# Designing a minibinder against holo-[acyl-carrier-protein] synthase

A phenylalanine, flanked by small and greasy side chains on neighbouring strands, is the landmark of this site on bacterial holo-[acyl-carrier-protein] synthase. Every structure and binding outcome described here is computed, and none is measured.

Target sequence: MEIGVDIVEIDRIKKAVNNENFIRKIFTKEEINSIKQKKGESLYRHVAGRFAAKEAVSKVLGTGIGFFRWKDIEILPDKFGKPVVRLYGKALELAESRGFTRLLVSISHCRDYAVAFSMAEGGVKDESGKSFDDEADRQEGH

Starting 81-residue binder: GFDFDFDFNFSEDFGLNPEEFEKMKERLQKEIEAGKFKSAEDLIRQGVKAARDVAEEMGFSEKEIKAFMRMIEEMLRRLLQ

A model of the two together, with the target as the first chain:
């Protein structure tokens, strides 16, 4: 069972969030769009949560972020607000090579910290399911 | 939704310096990532225990420790659904 956890101090995000290069390096356009209504502390908490979640996912993949781009891990809410992981590029290739069928995340915030857990489904022993971009929602009849 | 904001106040006197924060993070990661779990319930139980131990070492109030423990429990339950 591969599980990762990360905690991010929200104050560090406050210092970084005003740097457009930081934001564009870490987040996809869709991720930025998903949080753009948020301001002040709410913005900092949600950015910190996504950042912690990308770190947690990178630990599950076993390489840390340096092996792939931050944007290779995309975390967006589904229709119920649940964070869903989509992988691209080298992160996707690595997950596939390890037989992971899904990457799960859970994100929460308290006043001072954002916390994220991640876990892989599948692996070398169990290779049945294959859903990294939530394809089940595209066709109801699968 | 599933994005939770747990509005609990870790003590205002807790400005963890960078070294203390890294120790806190490392301990939580070690306890959870390296743990041996018999079941999903066992993972949750051990994860909540790790949250308590870490919060106690950081000197959080008893109320804040309980809030942190509940946050971790809910996160793990959502993760394991």
């Amino acid at each position: 069972m591969e599980i990762g956890v990360d905690i991010v101090e929200i104050d560090r995000i406050k210092k970084a969030v005003n740097n457009e290069n930081f934001i564009r390096k870490i987040f996809t356009k869709e991720e930025i769009n998903s949080i753009k209504q948020k301001k002040g502390e709410s913005l900092y908490r949600h950015v910190a949560g996504r950042f912690a979640a990308k770190e947690a996912v990178s630990k599950v993949l076993g390489t840390g972020i340096g092996f792939f781009r931050w944007k290779d891990i995309e975390i967006l809410p589904d229709k119920f607000g649940k964070p869903v992981v989509r992988l691209y590029g080298k992160a996707l290739e690595l997950a596939e090579s390890r037989g992971f069928t899904r990457l799960l995340v859970s994100i929460s915030h308290c006043r001072d910290y954002a916390v994220a857990f991640s876990m892989a489904e599948g692996g070398v022993k169990d290779e049945s399911g294959k859903s990294f971009d939530d394809e089940a929602d595209r066709q109801e009849g699968h | 939704g599933f994005d939770f904001d747990f509005d609990f106040n870790f003590s205002e006197d807790f400005g963890l310096n960078p070294e203390e924060f890294e120790k806190m993070k490392e301990r939580l990661q070690k306890e959870i990532e390296a743990g041996k779990f018999k079941s999903a319930e066992d993972l949750i139980r051990q994860g909540v225990k790790a949250a308590r131990d870490v919060a106690e070492e950081m000197g959080f109030s008893e109320k804040e420790i309980k809030a942190f423990m509940r946050m971790i429990e809910e996160m793990l339950r959502r993760l394991l659904q």

The binder's first helix lies along target residues Ile3 to Glu9, its third covers the strands around that landmark, target Phe117, and its N-terminal segment runs past target Ser108 to Arg111. Each mutant is compared with the template, the leading design so far. Residues are the binder's unless assigned to the target.

## Aspartate in place of Pro18, tyrosine in place of Glu33, isoleucine in place of Leu79

Q: What do these swaps in the first and third helices do?

A: Their predicted effect is strongly negative. Glu33 forms a salt bridge with target Lys59 and a hydrogen bond to the backbone of target Val5; tyrosine trades both for contact with target Glu2. Ile79 keeps leucine's partners, and Pro18 had little contact to lose. The lost polar pairing may matter, but no swap is isolated.

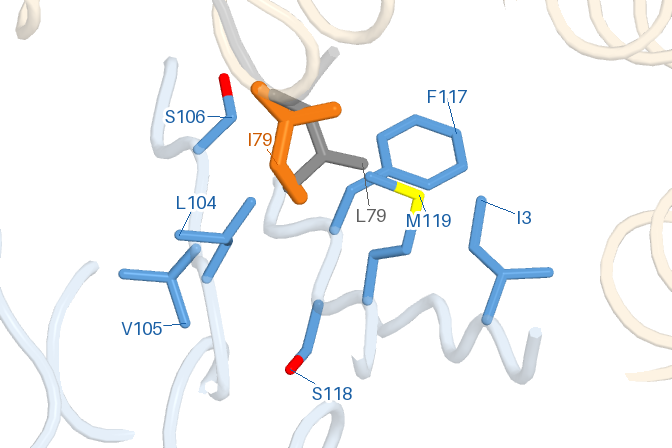
Isoleucine in place of Leu79 near target Leu104, Phe117 and Met119, with the old side chain gray, the new one orange and target residues blue. In every panel, a dashed line is a polar contact in that particular model; a bond that most other predictions lack is treated as absent in the text.

## Glycine in place of Phe2, isoleucine in place of Leu43, lysine in place of Leu79

Q: How does a mutant changed in the N-terminal loop and two helices fare?

A: The predicted effect is sharply negative, and no reliable binding pose emerges. In the template, Phe2 touches target Lys82, Leu43 touches target Ile3, and Leu79 nestles among target Leu104, Val105, Phe117 and Met119. Burying a charge in that greasy patch is a plausible culprit.

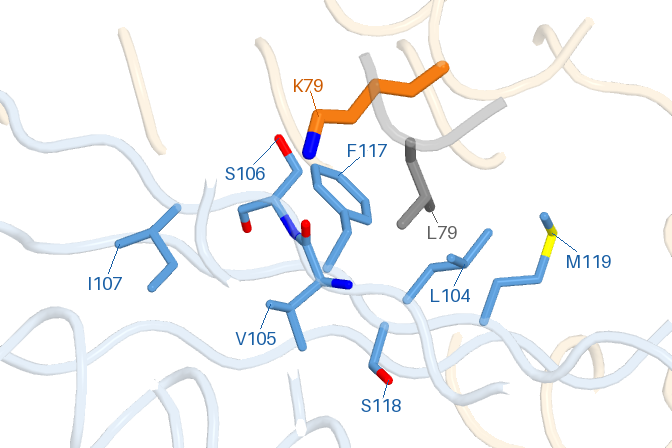
Lysine in place of Leu79, overlaid on the earlier pose near target Leu104, Phe117 and Met119.

## Asparagine in place of Met75

Q: What happens with a polar side chain in the third helix?

A: The predicted effect is neutral, so the template stays. Methionine spreads across target Ile107, Ser108 and Val115 to Phe117. Asparagine covers less but hydrogen-bonds to target Ser106 and Ser108, which probably offsets the lost packing.

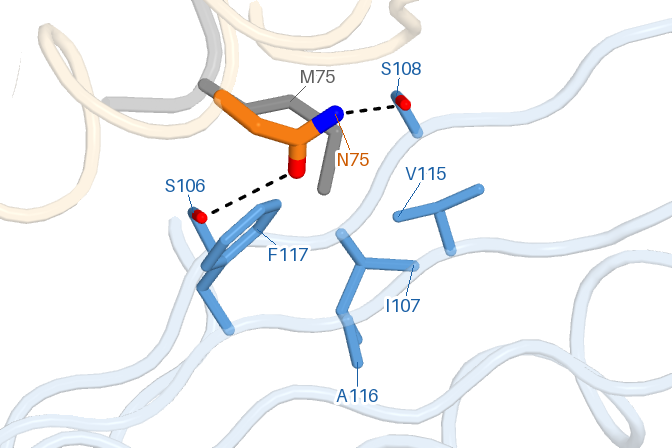
Asparagine in place of Met75, with target Ser106, Ser108 and Phe117.

## Methionine in place of Phe6

Q: What follows when the binder's strand trades a ring for a flexible chain?

A: A negative effect is predicted. Both side chains only graze target Ser108 to Cys110, so local contacts do not explain it. Farther away, Phe21 loses target Glu9, and Glu33 loses its hydrogen bond to the target's backbone.

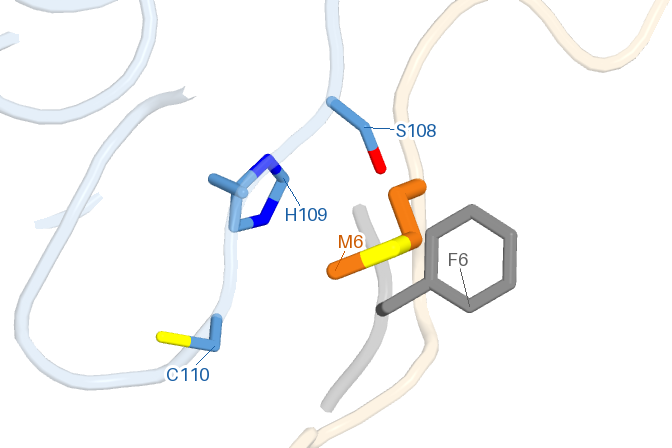
Methionine in place of Phe6, beside target Ser108, His109 and Cys110.

## Isoleucine in place of Glu12

Q: How does replacing this loop acid turn out?

A: The predicted effect is positive, and this mutant becomes the template. Glutamate's salt bridge with target Arg111 gives way to light contact with target Cys110 and Arg111. Exposed salt bridges often contribute little, though the contacts leave the gain unexplained.

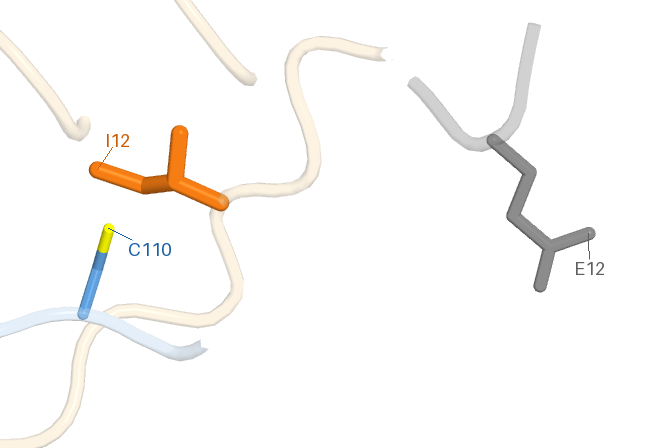
Isoleucine in place of Glu12 near target Cys110, with the old binder overlaid on the new pose.

## Isoleucine in place of Phe6, glutamine in place of Glu33, methionine in place of Leu79

Q: What comes of altering the strand and both of these helices?

A: Together they have a neutral predicted effect, and none is kept. Ile6 pairs its backbone with target Ile107 and His109, while Met79 retains leucine's partners. Gln33 lacks the salt bridge to target Lys59, bonding instead to the backbone of target Met1 and Ile3. Gains and losses may cancel.

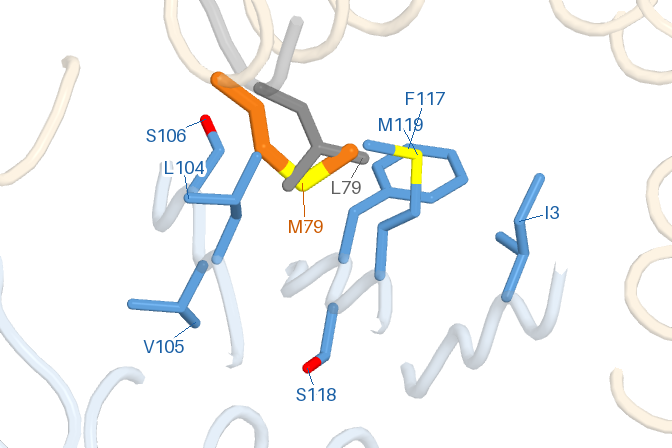
Methionine in place of Leu79, among target Leu104, Phe117 and Met119.

## Leucine in place of Lys25, isoleucine in place of Met75, tyrosine in place of Leu79

Q: Where do these three helix swaps lead?

A: To a strongly negative predicted effect, without a dependable pose. Leucine cannot reproduce Lys25's salt bridge with target Asp6. Branched isoleucine and bulky tyrosine may also fit poorly against the strands around target Phe117.

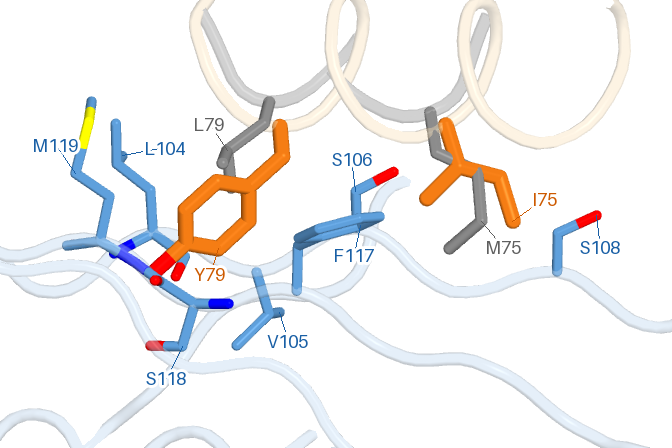
Tyrosine in place of Leu79 and isoleucine in place of Met75, overlaid on the earlier pose near target Ser106, Phe117 and Met119.

## Asparagine in place of Asp13, glutamate in place of Gln29, alanine in place of Leu79

Q: What results from moving a charge and shortening a side chain?

A: The predicted effect is negative, and the pose shifts. Asn13 gives up a salt bridge with target Arg111. Glu29 gains one with target Lys59 but puts like charges together at target Asp6, formerly a hydrogen-bond partner. Ala79 reaches only target Phe117, probably leaving the greasy patch underfilled.

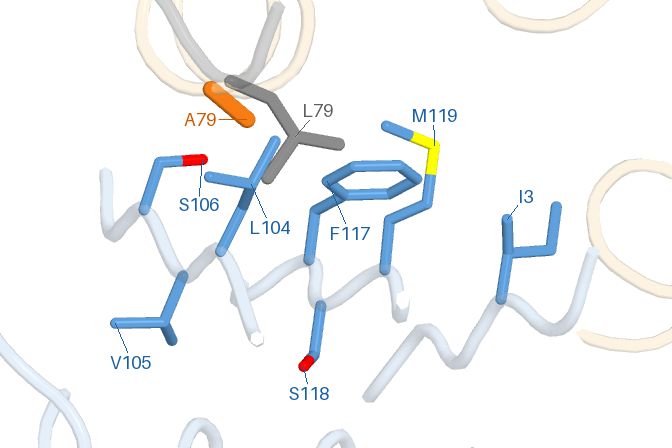
Alanine in place of Leu79, with target Leu104, Phe117 and Met119.

## Glutamine in place of Asp5, glutamine in place of Asp7, arginine in place of Phe21

Q: How does the binder respond to two fewer acids and an extra base?

A: The predicted effect is heavily negative, with no trustworthy pose. Neither aspartate has much target contact in the template, whereas Phe21 rests against target Ile7, Val8, Glu9 and Tyr113. Losing that nonpolar cover is a reasonable suspect.

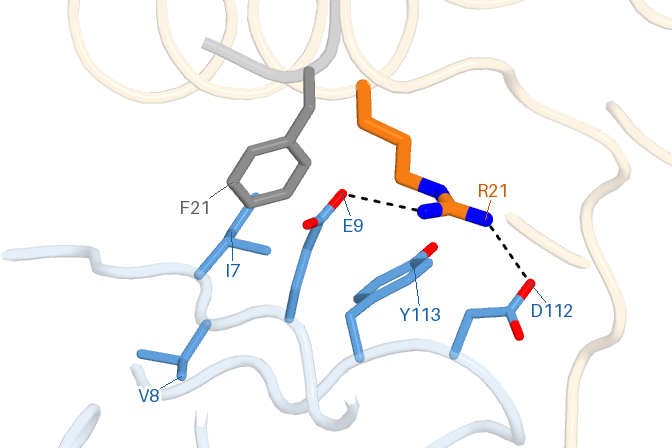
Arginine in place of Phe21, near target Ile7, Glu9 and Tyr113.

## Asparagine in place of Phe4

Q: What difference does a small amide make in the N-terminal loop?

A: Very little: the predicted effect is neutral, and Phe4 stays. Its contact with target Gly81 disappears, while Phe8 gains backbone pairing with target His109, perhaps in compensation.

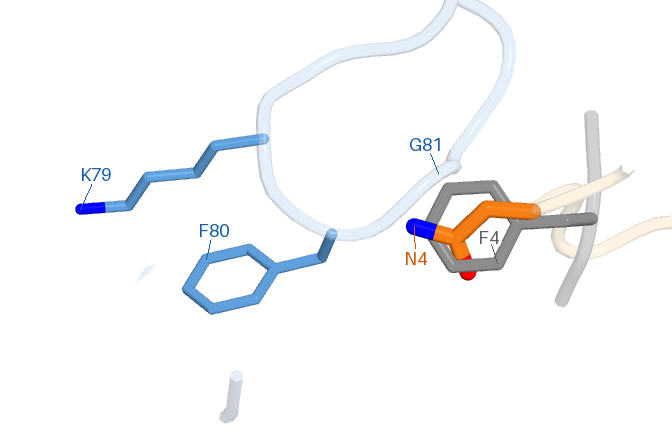
Asparagine in place of Phe4, near target Lys79, Phe80 and Gly81.

## Lysine in place of Phe4, asparagine in place of Asp7, tyrosine in place of Phe21

Q: How do these loop, strand and helix swaps combine?

A: Their predicted effect is markedly negative. Neither Lys4 nor Asn7 holds a steady target contact. Tyr21 keeps target Tyr113 but loses target Ile7 to Glu9, and Glu33 parts from target Lys59. The added hydroxyl may unsettle the first helix, though it is not tested alone.

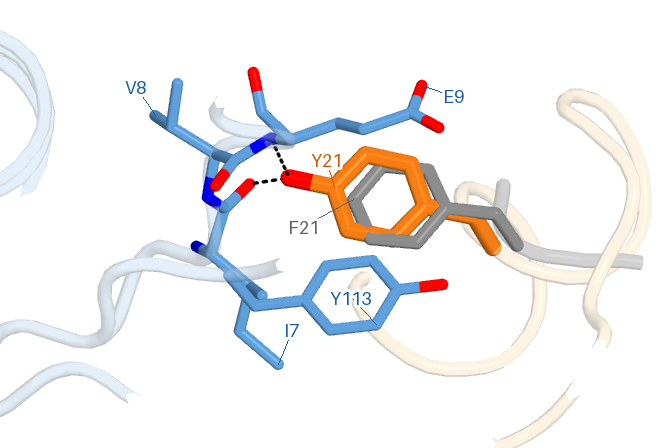
Tyrosine in place of Phe21, with target Ile7, Glu9 and Tyr113.

## Isoleucine in place of Asp5, glutamate in place of Leu16, phenylalanine in place of Leu28

Q: What is the result of redistributing nonpolar side chains?

A: The predicted effect is negative. Ile5 merely brushes target Ile107, and Glu16 loses leucine's faint contact with target Tyr113. Phe28 packs more fully than leucine, against target Val5 and Phe117, so the contacts offer no clear explanation.

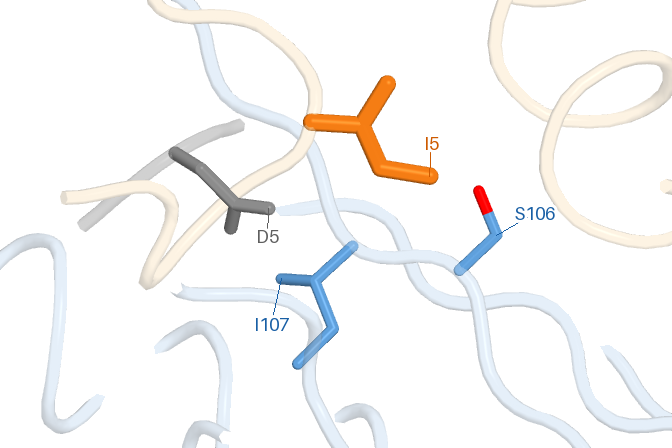
Isoleucine in place of Asp5 near target Ser106 and Ile107, with the old binder overlaid on the new pose.

## Alanine in place of Leu16

Q: What does trimming this loop residue do?

A: Its predicted effect is neutral, and the template is retained. The light touch on target Tyr113 vanishes and the pose shifts, suggesting that Leu16 contributes little.

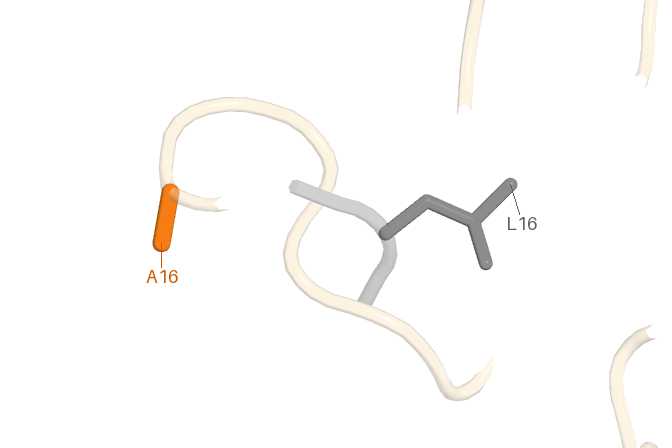
Alanine in place of Leu16, with the old binder overlaid on the new pose and no target residue near enough to draw.

## Isoleucine in place of Phe6, isoleucine in place of Gly35, methionine in place of Leu79

Q: How do two earlier swaps fare alongside a loop swap?

A: A positive effect is predicted, and all three enter the template. Neither isoleucine steadily touches the target, and Met79 covers the same patch as leucine. Elsewhere, Met24 and Lys25 gain contacts with target Ile7, and Ile32 with target Val5. The first helix may sit better, but no single swap can be credited.

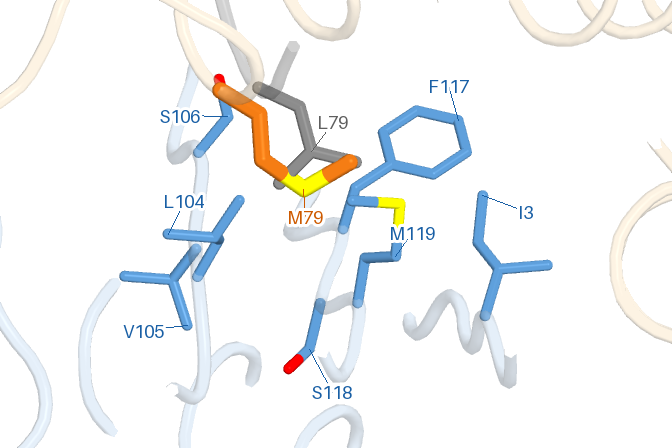
Methionine in place of Leu79, with target Val105, Phe117 and Met119.

## Leucine in place of Phe14, leucine in place of Phe21, asparagine in place of Met75

Q: What happens when two rings go and the third helix gains an amide?

A: The predicted effect is positive, making this the new template. Unlike Phe14, Leu14 packs against target Tyr113, which position 21 gives up while keeping target Glu9. Asn75 hydrogen-bonds to target Ser106, Ser108 and the backbone of target Ile107, and Ile6 pairs with target His109. Asparagine alone was neutral earlier, so the gain may depend on the combination.

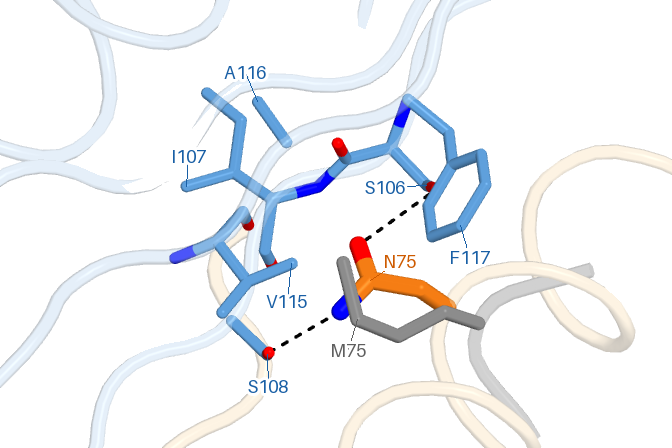
Asparagine in place of Met75, beside target Ser106, Ile107 and Ser108.

## Alanine in place of Leu21

Q: How does a still smaller side chain do here?

A: Its predicted effect is strongly negative. Alanine scarcely reaches target Glu9, and Lys25 and Gln29 lose hydrogen bonds to the backbone of target Ile7 and Ile3, respectively. Nonpolar bulk here probably helps seat the whole helix.

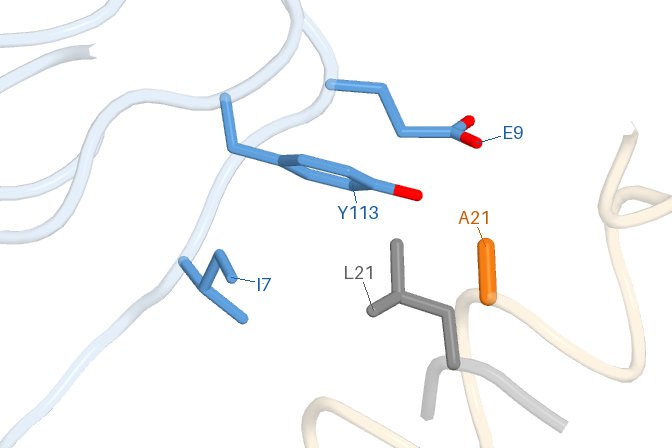
Alanine in place of Leu21, near target Ile7, Glu9 and Tyr113.

## Tyrosine in place of Phe4, leucine in place of Phe8, leucine in place of Ile32

Q: What do these conservative swaps produce?

A: A negative predicted effect. In this template, Phe4 is surrounded by target residues including Arg50, Ile75, Pro77 and Ile107; tyrosine touches only target Gly81 to Pro83. Leu8 keeps its backbone pairing but loses packing on target Ser108 to Cys110, and Leu32 trades target Ile3 for target Val5. The N-terminal segment seems to loosen, since Asp3 and Asp5 also leave target His46.

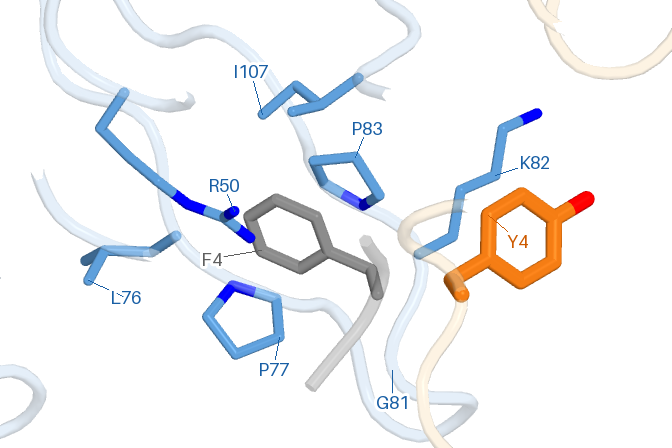
Tyrosine in place of Phe4, with target Arg50, Pro77, Lys82 and Pro83.

## What this target wants from a binder

The best design carries Ile6, Ile12, Leu14, Leu21, Ile35, Asn75 and Met79. Its predicted binding is far better than that of the starting design, and its modelled interface is confident.

Final sequence: GFDFDIDFNFSIDLGLNPEELEKMKERLQKEIEAIKFKSAEDLIRQGVKAARDVAEEMGFSEKEIKAFMRMIEENLRRMLQ

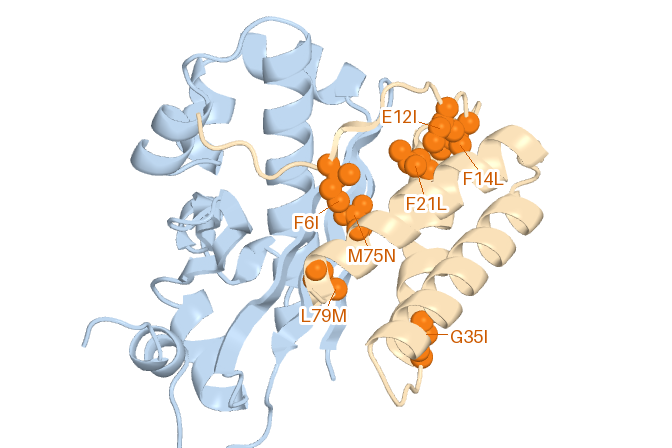
The final complex, with the target pale blue, the binder pale orange and side chains that differ from the start as orange spheres.

The predictions favor nonpolar cover around target Phe117 and Met119, supplied by Ile32, Ile72, Leu76, Leu80 and leucine or methionine at 79. Position 75 accepts methionine or an asparagine that bonds to the target's serines.

Along the first helix, they favor leucine or phenylalanine at 21, Lys25 opposite target Asp6, and Gln29 bonding to the target's backbone. In the N-terminal segment, they favor backbone pairing from Ile6, Phe8 and Phe10 to target Ile107, His109 and Arg111, with isoleucine over glutamate at 12. Phe4 is well enclosed in the final model, although it was dispensable earlier.

The clearest things to avoid are alanine at 21 and methionine at 6, each unfavorable on its own. The predictions also lean against arginine or tyrosine at 21, and lysine, tyrosine, alanine or isoleucine at 79, though these appear only alongside other swaps.